# Shaping an antibody against a bacterial lipoyl-binding domain

The target, from a bacterial lipoyl-binding domain-containing protein: MEKITVKIPQMGLTTEEVTLDEWLVSEGDSVSAGDVLANLQADKAIIELEAPIAGTVVELLVPADDEELLEIGAPVAILDC

The starting antibody Fv: VH: QVQLQESGPGLVKPSETLSLTCTVSGFPISDMAWHWVRQAPGKGLEWLGVINRKGRTSYNTPFTSRLTISVDTSKNQFSLKLSSVTAADTAVYYCARELPYVIDHWGQGTLVTVSS VL: EIVLTQSPDFQSVTPKEKVTITCRASQSVGYKLHWYQQKPDQSPKLLIKHADLLESGIPSRFSGSGSGTDFTLTINSLEAEDAATYYCQQNRSSPWTFGQGTKLEIK

Predicted starting complex, target first:
């Protein structure tokens, strides 16, 4: 089994920071590649954070919290693949 | 490049209020959360509390009645006030930046001695 | 409150040796465990975040492992400049807590 760290992806040339508004999965859930894990807010757009590979959600590293800004590349979840 | 610098009196009398300011340069204070951590001489690190970018605070349990953390966005500064100090409050005080949910930058630290 | 207990409290080590430091949490912190280095008369510096993610600019001889309650910091080939006190820290729950520290000295 392999641990995969999910990070905030690059979302365009000008996006530098986002909020993580809602987790759509819970720890222990099974996911497939491309499944939506969370909704991110970038300026006025909602962007979907997708699972990069199939696996089990081991841990959510940050809470859903529109009061905290996350930078591109910030680790947010751990999958066990 | 973010830099944090603590300032304030190095000597405080017992029963008085310890007051420190952290000046932040190279980064807007309104965008992140900010911590105070202290270290008594020869001892380990003790987390005091945090203020988030919306002004909400969380304090370590022994300090909830004595500690106030506040922000002055116009000066890009945040502050610590610790009331009713004793010799047990003698420590190096560090301010620190949280890059959410990890402390990633620390100030240089300032020694505060509580003595008659 | 989650108590973090490090082992050993102190270790005298020879350059080029492999060094391991452990941190045990009184209850699970998942991967929310971070490591800091504090050289004498300096402020702490982040080494490893989320148990095993090396911070940018930190030499690759440092690594972390573990999850839940048992964690290890490894220095694979000790350099003289690594003489310092090392702290683990958890942010799984408030209050945030540090281990008591592990001091490494060079023989």
């Amino acid at each position: 089994m392999e641990k995969i760290t999910v990070k905030i992806p690059q979302m365009g040339l000008t996006t530098e920071e986002v909020t993580l508004d809602e987790w759509l999965v819970s720890e222990g859930d099974s996911v497939s590649a491309g499944d939506v894990l969370a909704n991110l807010q970038a300026d006025k757009a909602i962007i979907e954070l997708e699972a990069p590979i199939a696996g089990t959600v081991v841990e959510l590293l940050v809470p859903a919290d529109d009061e905290e800004l996350l930078e591109i590349g910030a680790p947010v979840a751990i999958l066990d693949c | 490049q973010v830099q944090l610098q603590e300032s304030g009196p190095g000597l405080v009398k017992p029963s008085e209020t310890l007051s420190l300011t952290c000046t932040v340069s190279g980064f807007p204070i309104s965008d992140m959360a900010w911590h105070w951590v202290r270290q008594a001489p020869g001892k380990g690190l003790e987390w005091l509390g945090v203020i988030n970018r919306k002004g909400r605070t969380s304090y370590n349990t022994p300090f909830t009645s004595r500690l106030t953390i506040s922000v002055d966005t116009s000066k890009n500064q945040f502050s610590l006030k610790l009331s009713s100090v004793t010799a047990a409050d003698t420590a190096v005080y560090y301010c620190a930046r949280e890059l959410p949910y990890v402390i990633d930058h620390w100030g240089q630290g300032t020694l505060v001695t509580v003595s008659s | 409150e989650i108590v973090l207990t490090q082992s050993p409290d102190f270790q005298s080590v020879t350059p080029k040796e492999k060094v391991t430091i452990t941190c045990r949490a009184s209850q699970s912190v998942g991967y929310k465990l971070h490591w800091y280095q504090q050289k004498p008369d300096q402020s702490p510096k982040l080494l490893i975040k989320h148990a095993d993610l090396l911070e940018s600019g930190i030499p690759s001889r440092f690594s972390g492992s573990g999850s839940g309650t048992d964690f290890t910091l490894t220095i694979n080939s000790l350099e003289a400049e690594d003489a310092a006190t090392y702290y683990c820290q958890q942010n799984r729950s408030s209050p945030w807590t540090f281990g008591q520290g592990t001091k490494l000295e060079i023989k």

The site centres on a target loop rich in acids (D65, D66, E67, E68, E71), with E17 also in reach. Hydrophobic residues such as L61, V62, L69, L70 and P75 offer surfaces to rest against, and the strands contribute K3, E59 and I78.

Antibody residues carry H: or L: for the heavy or light chain, numbered sequentially along each; all others are the target's. Every structure and binding change here is a computed prediction, unconfirmed by measurement. Each mutant is made from the incumbent, the best design so far, and compared with it.

## 1. H:R53N

Problem: What happens when this CDR-H2 arginine becomes asparagine?

Solution: The mutation is predicted to diminish binding greatly. Arginine hydrogen-bonds to the backbone of D66 and E67 and lies against E67 and L69. The mutant cannot be placed reliably, but asparagine probably lacks the reach.

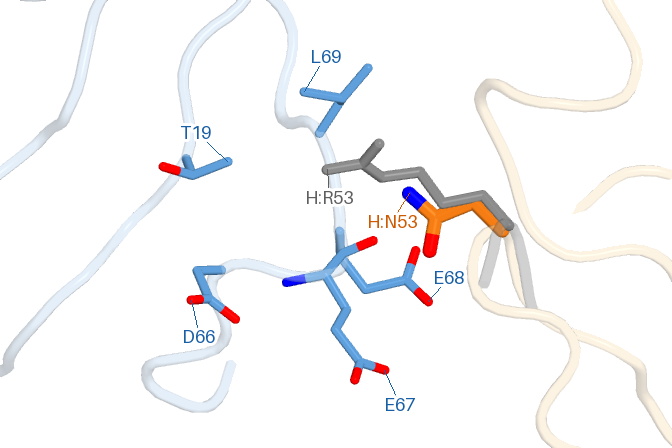
H:R53N overlaid on the incumbent's pose near D66, E67 and L69, with the old side chain gray, the new one orange and target residues blue. Dashes in these pictures mark polar contacts in a single prediction; the discussion ignores those that don't recur across predictions.

## 2. L:Y31V

Problem: How does valine compare with tyrosine in CDR-L1?

Solution: The predicted effect is strongly negative. Tyrosine spreads across K3, V58, E59 and I78, and its backbone hydrogen-bonds to E59. Valine presumably covers less of this surface, although its pose is uncertain.

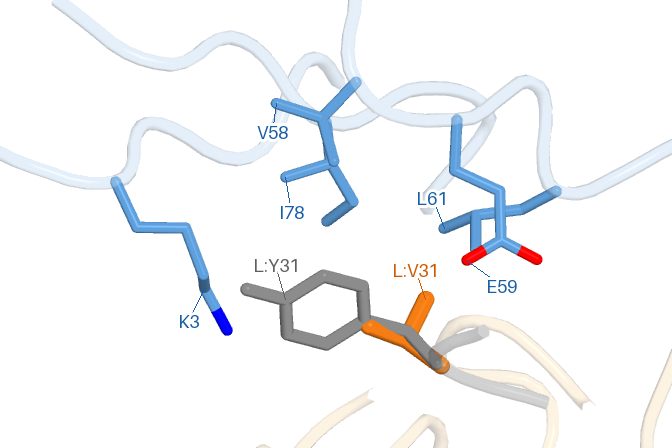
L:Y31V overlaid on the incumbent's pose beside K3, V58, E59 and I78.

## 3. H:D31R

Problem: What follows from reversing a charge in CDR-H1?

Solution: Predicted binding gets a large boost, and this mutant becomes the incumbent. Aspartate sits close to the similarly charged E17. Arginine forms a salt bridge there and keeps the contact with L69, apparently turning repulsion into attraction.

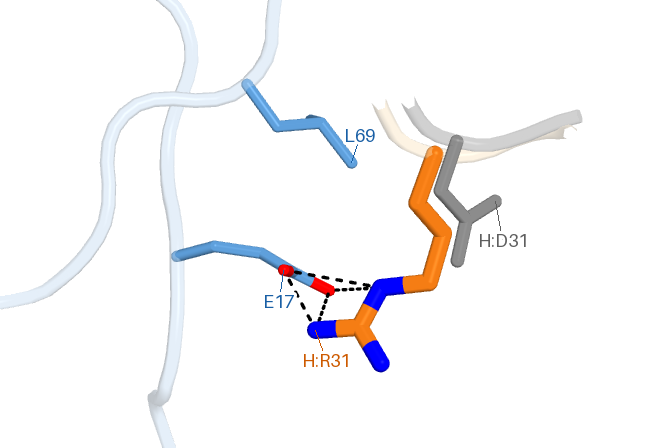
H:D31R with E17 and L69.

## 4. H:R56K

Problem: Does it matter which basic residue occupies this CDR-H2 position?

Solution: Predicted binding is about the same, so arginine stays. Its salt bridge with E67 gives way to a glancing lysine contact, suggesting that this bridge adds little.

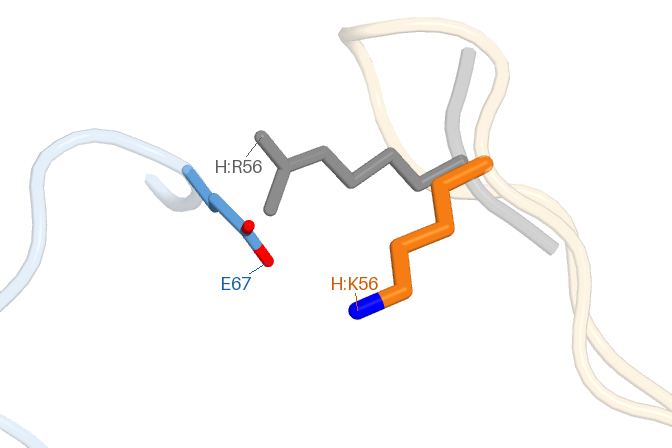
H:R56K beside E67.

## 5. L:V29I

Problem: What does one extra carbon do here in CDR-L1?

Solution: The predicted effect is neutral, and valine remains. Both side chains only graze E59, so the target probably meets much the same surface.

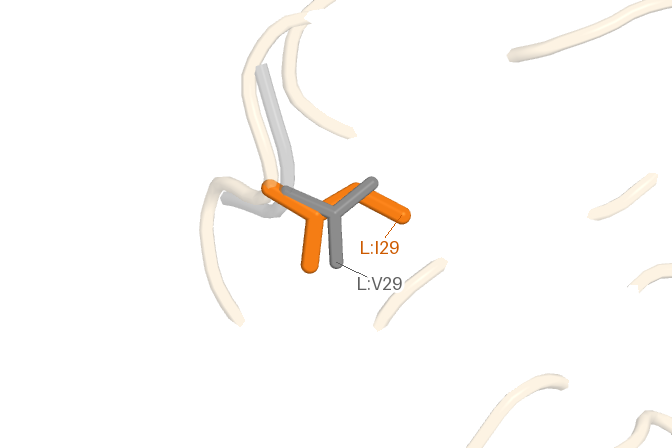
L:V29I, with no target residue near enough to draw.

## 6. H:A33Y

Problem: How does tyrosine fare in place of a CDR-H1 alanine?

Solution: It is predicted to diminish binding sharply. Tyrosine rests on E68, which alanine hardly reaches. However, E67 loses its hydrogen bond with H:N52 and salt bridge with H:R56, and H:R53 leaves L69. The added bulk may displace CDR-H2.

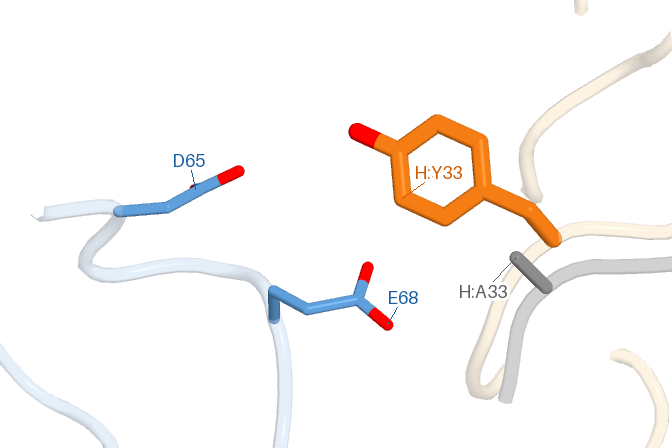
H:A33Y near D65 and E68.

## 7. H:E98Y and H:Y101V

Problem: What if CDR-H3 trades an acid for tyrosine, and a tyrosine for valine?

Solution: Together they have a large negative predicted effect. H:Y98 removes a like-charge pairing with E68 but scarcely touches it. H:V101 contacts L61, V62 and P75 instead of V62, P63 and E68, while L:Y31 loses its packing against E59. Neither mutation can be blamed separately.

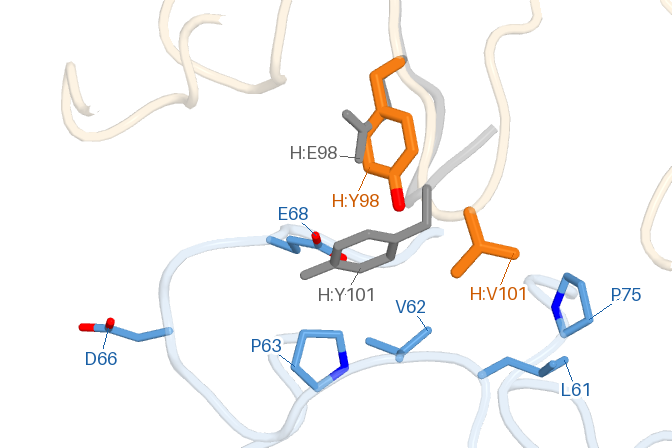
H:E98Y and H:Y101V among L61, V62, P63, E68 and P75.

## 8. L:G30I

Problem: What comes of replacing a CDR-L1 glycine with isoleucine?

Solution: Predicted binding is greatly diminished. Glycine only brushes E59 and the mutant has no dependable pose, so contacts do not explain the result. The loop may need glycine's small size or backbone freedom.

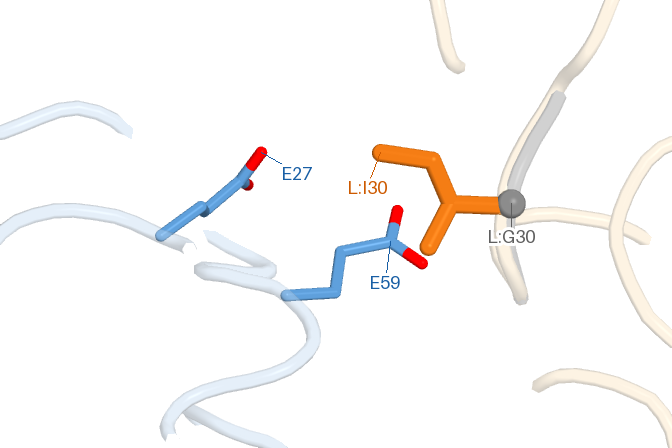
L:G30I overlaid on the incumbent's pose near E27 and E59.

## 9. L:Y31D

Problem: How does aspartate serve in place of the CDR-L1 tyrosine?

Solution: The predicted effect is heavily negative. No reliable pose emerges, but aspartate would give up the ring that covers K3, E59 and I78, and could bring negative charge beside E59.

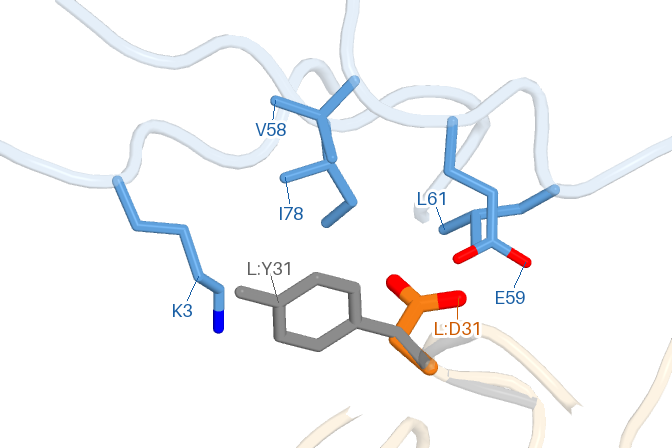
L:Y31D overlaid on the incumbent's pose beside K3, E59 and I78.

## 10. H:L99Y and H:Y101S

Problem: What happens when one CDR-H3 side chain grows and another shrinks?

Solution: The pair is predicted to diminish binding severely. H:Y99 extends leucine's E71 contact across E68 to E71, hydrogen-bonding to the backbone of L69 and E71. H:S101 bonds to the L61 backbone and keeps V62, but loses P63 and E68. H:N52, H:R53 and H:K54 each lose a contact too, and these losses may outweigh the gains.

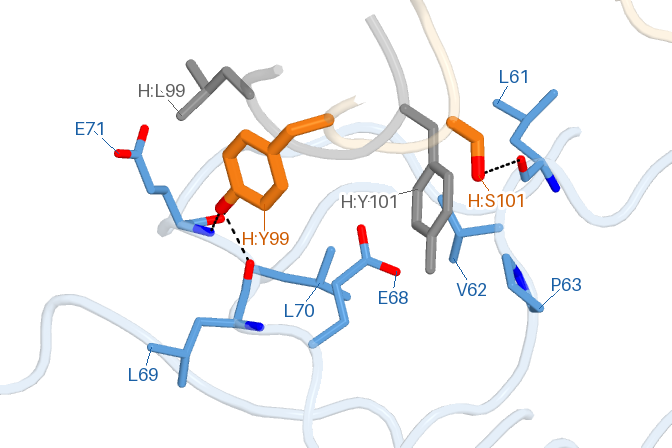
H:L99Y and H:Y101S with L61 to P63 and E68 to E71.

## 11. H:R53F

Problem: How does phenylalanine compare with arginine in CDR-H2?

Solution: Its predicted effect is negative. The ring just skims E67, losing arginine's hydrogen bond to that backbone and its contact with L69. Taken with H:R53N, this suggests that both reach and hydrogen-bond donors matter.

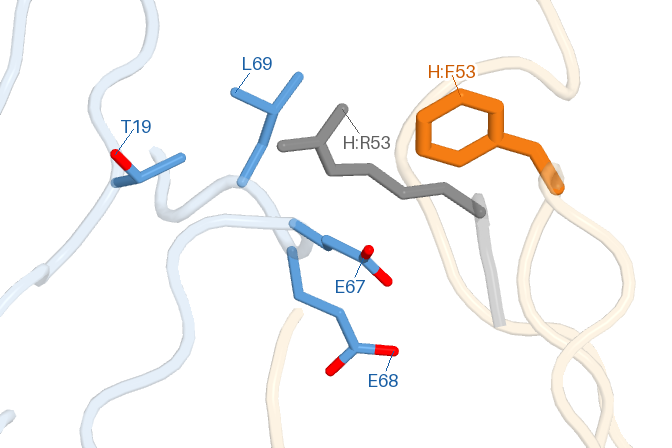
H:R53F near T19, E67, E68 and L69.

## 12. H:L99I

Problem: What does moving a side-chain branch do in CDR-H3?

Solution: Predicted binding is essentially unchanged, and the incumbent stands. Both isomers lie against E71, apparently doing the same job.

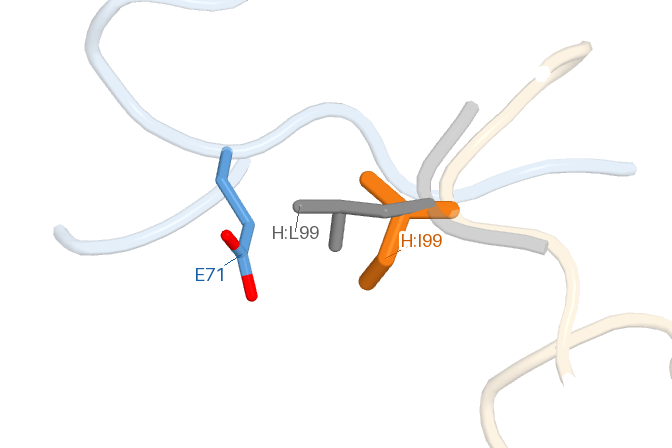
H:L99I beside E71.

## 13. H:A33R and L:Y31W

Problem: What results from larger side chains in both CDR-H1 and CDR-L1?

Solution: Binding is predicted to diminish substantially. H:R33 settles against E68, whose close approach to H:E98 disappears. L:W31 retains tyrosine's contacts and adds M1 and V58. These seemingly helpful changes do not account for the outcome, and neither mutation is tested alone.

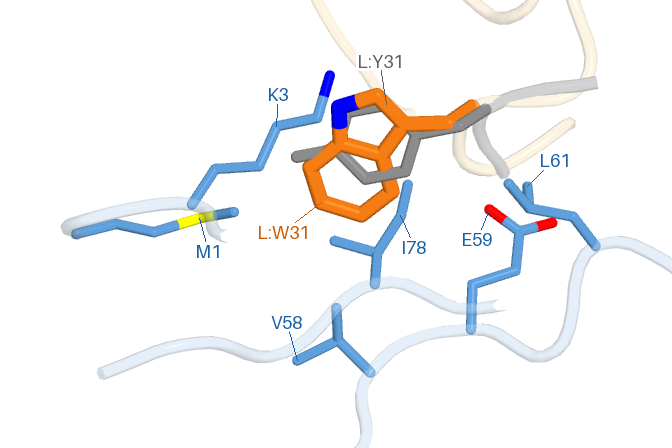
L:Y31W with M1, K3, V58, E59 and I78.

## 14. H:P100N

Problem: What if the CDR-H3 proline becomes asparagine?

Solution: This is predicted to boost binding, and the mutation is carried forward. Proline leans on L70, whereas asparagine hydrogen-bonds to the E71 backbone and touches A74. H:Y101 takes over the L70 contact, so the gain plausibly comes from adding a polar bond while keeping that leucine covered.

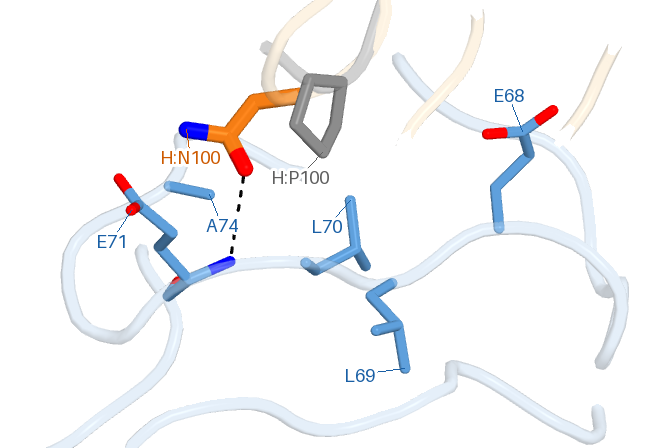
H:P100N near L70, E71 and A74.

## 15. H:A33Y

Problem: How does this CDR-H1 tyrosine behave in the new incumbent?

Solution: The predicted effect is negative. Unlike alanine, it presses against E68 and hydrogen-bonds to D65, and H:K54 gains a salt bridge with E67. Yet H:R53 again loses L69, consistent with bulk here disturbing CDR-H2.

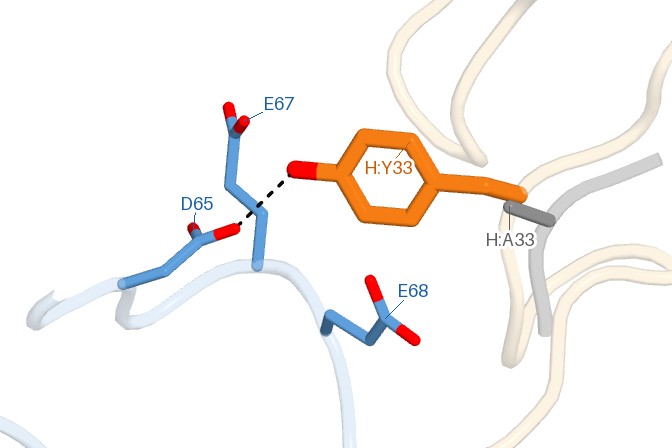
H:A33Y with D65, E67 and E68.

## 16. H:L99I and L:H50V

Problem: What does isoleucine in CDR-H3 do alongside valine in CDR-L2?

Solution: The predicted effect is positive, and both join the incumbent. H:I99 still meets E71, L:V50 keeps histidine's partners L61 and P75, and H:Y101 loses a hydrogen bond to D65, so the contacts offer no clear cause. Valine may better suit its hydrophobic partners, since H:L99I alone is neutral in an earlier incumbent, but L:H50V is not tested separately.

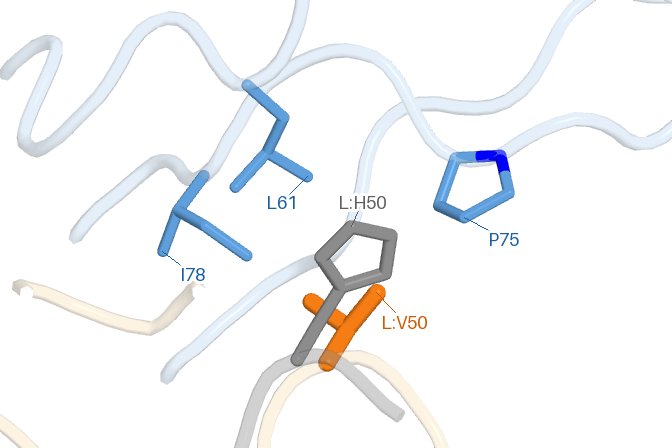
L:H50V beside L61, P75 and I78.

## 17. L:V29Y and L:Y31D

Problem: What happens when CDR-L1 gains one tyrosine and swaps another for aspartate?

Solution: Predicted binding diminishes steeply. L:Y29, like valine, hardly meets E59. L:D31 forms a salt bridge with K3 and keeps the I78 contact and backbone hydrogen bond, but puts its charge near E59, which loses its salt bridge with L:K32. The new ion pair seems a poor exchange for the ring.

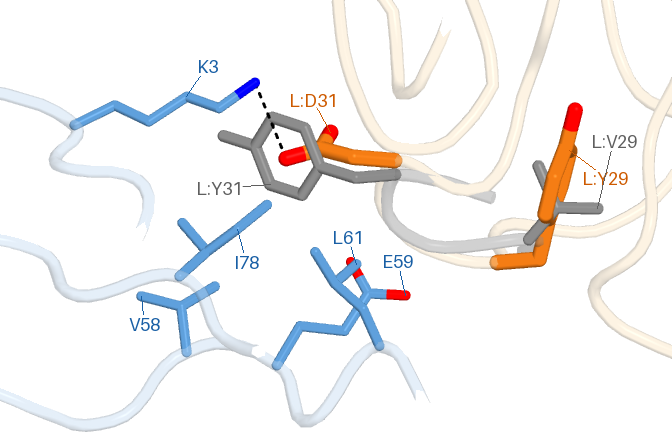
L:V29Y and L:Y31D near K3, E59 and I78.

## What the target wants

The best design carries H:D31R, H:L99I, H:P100N and L:H50V, and is predicted to bind far better than the start.

Its sequence: VH: QVQLQESGPGLVKPSETLSLTCTVSGFPISRMAWHWVRQAPGKGLEWLGVINRKGRTSYNTPFTSRLTISVDTSKNQFSLKLSSVTAADTAVYYCAREINYVIDHWGQGTLVTVSS VL: EIVLTQSPDFQSVTPKEKVTITCRASQSVGYKLHWYQQKPDQSPKLLIKVADLLESGIPSRFSGSGSGTDFTLTINSLEAEDAATYYCQQNRSSPWTFGQGTKLEIK

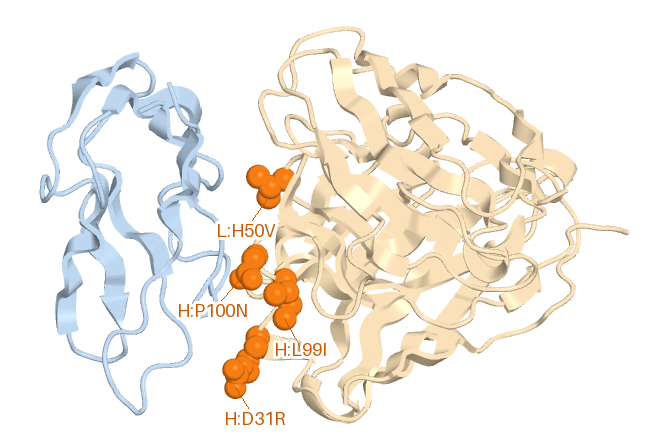
The final complex, with the target pale blue, the antibody pale orange and side chains that differ from the start as orange spheres.

On the heavy chain, the predictions favor long, basic side chains facing the acidic loops: H:R31 pairs with E17, and H:R53 bonds to the backbone of D66 and E67. H:N52, H:K54 and H:R56 also surround E67, though lysine serves about as well at H:56. In CDR-H3 they favor leucine or isoleucine at H:99 and asparagine at H:100 to reach the E71 backbone. H:Y101 covers V62, P63, E68 and L70, although its replacements are tested only in pairs.

On the light chain, they favor tyrosine at L:31 across K3, E59 and I78, and probably a small hydrophobic residue at L:50. Modelled salt bridges from L:K32 to E59 and L:D52 to K3 complete this side.

The predictions argue against bulk at H:33 or L:30, short side chains at L:31, and an acid at H:31. Added contacts deserve caution when they cost CDR-H2 its hold on E67 and L69.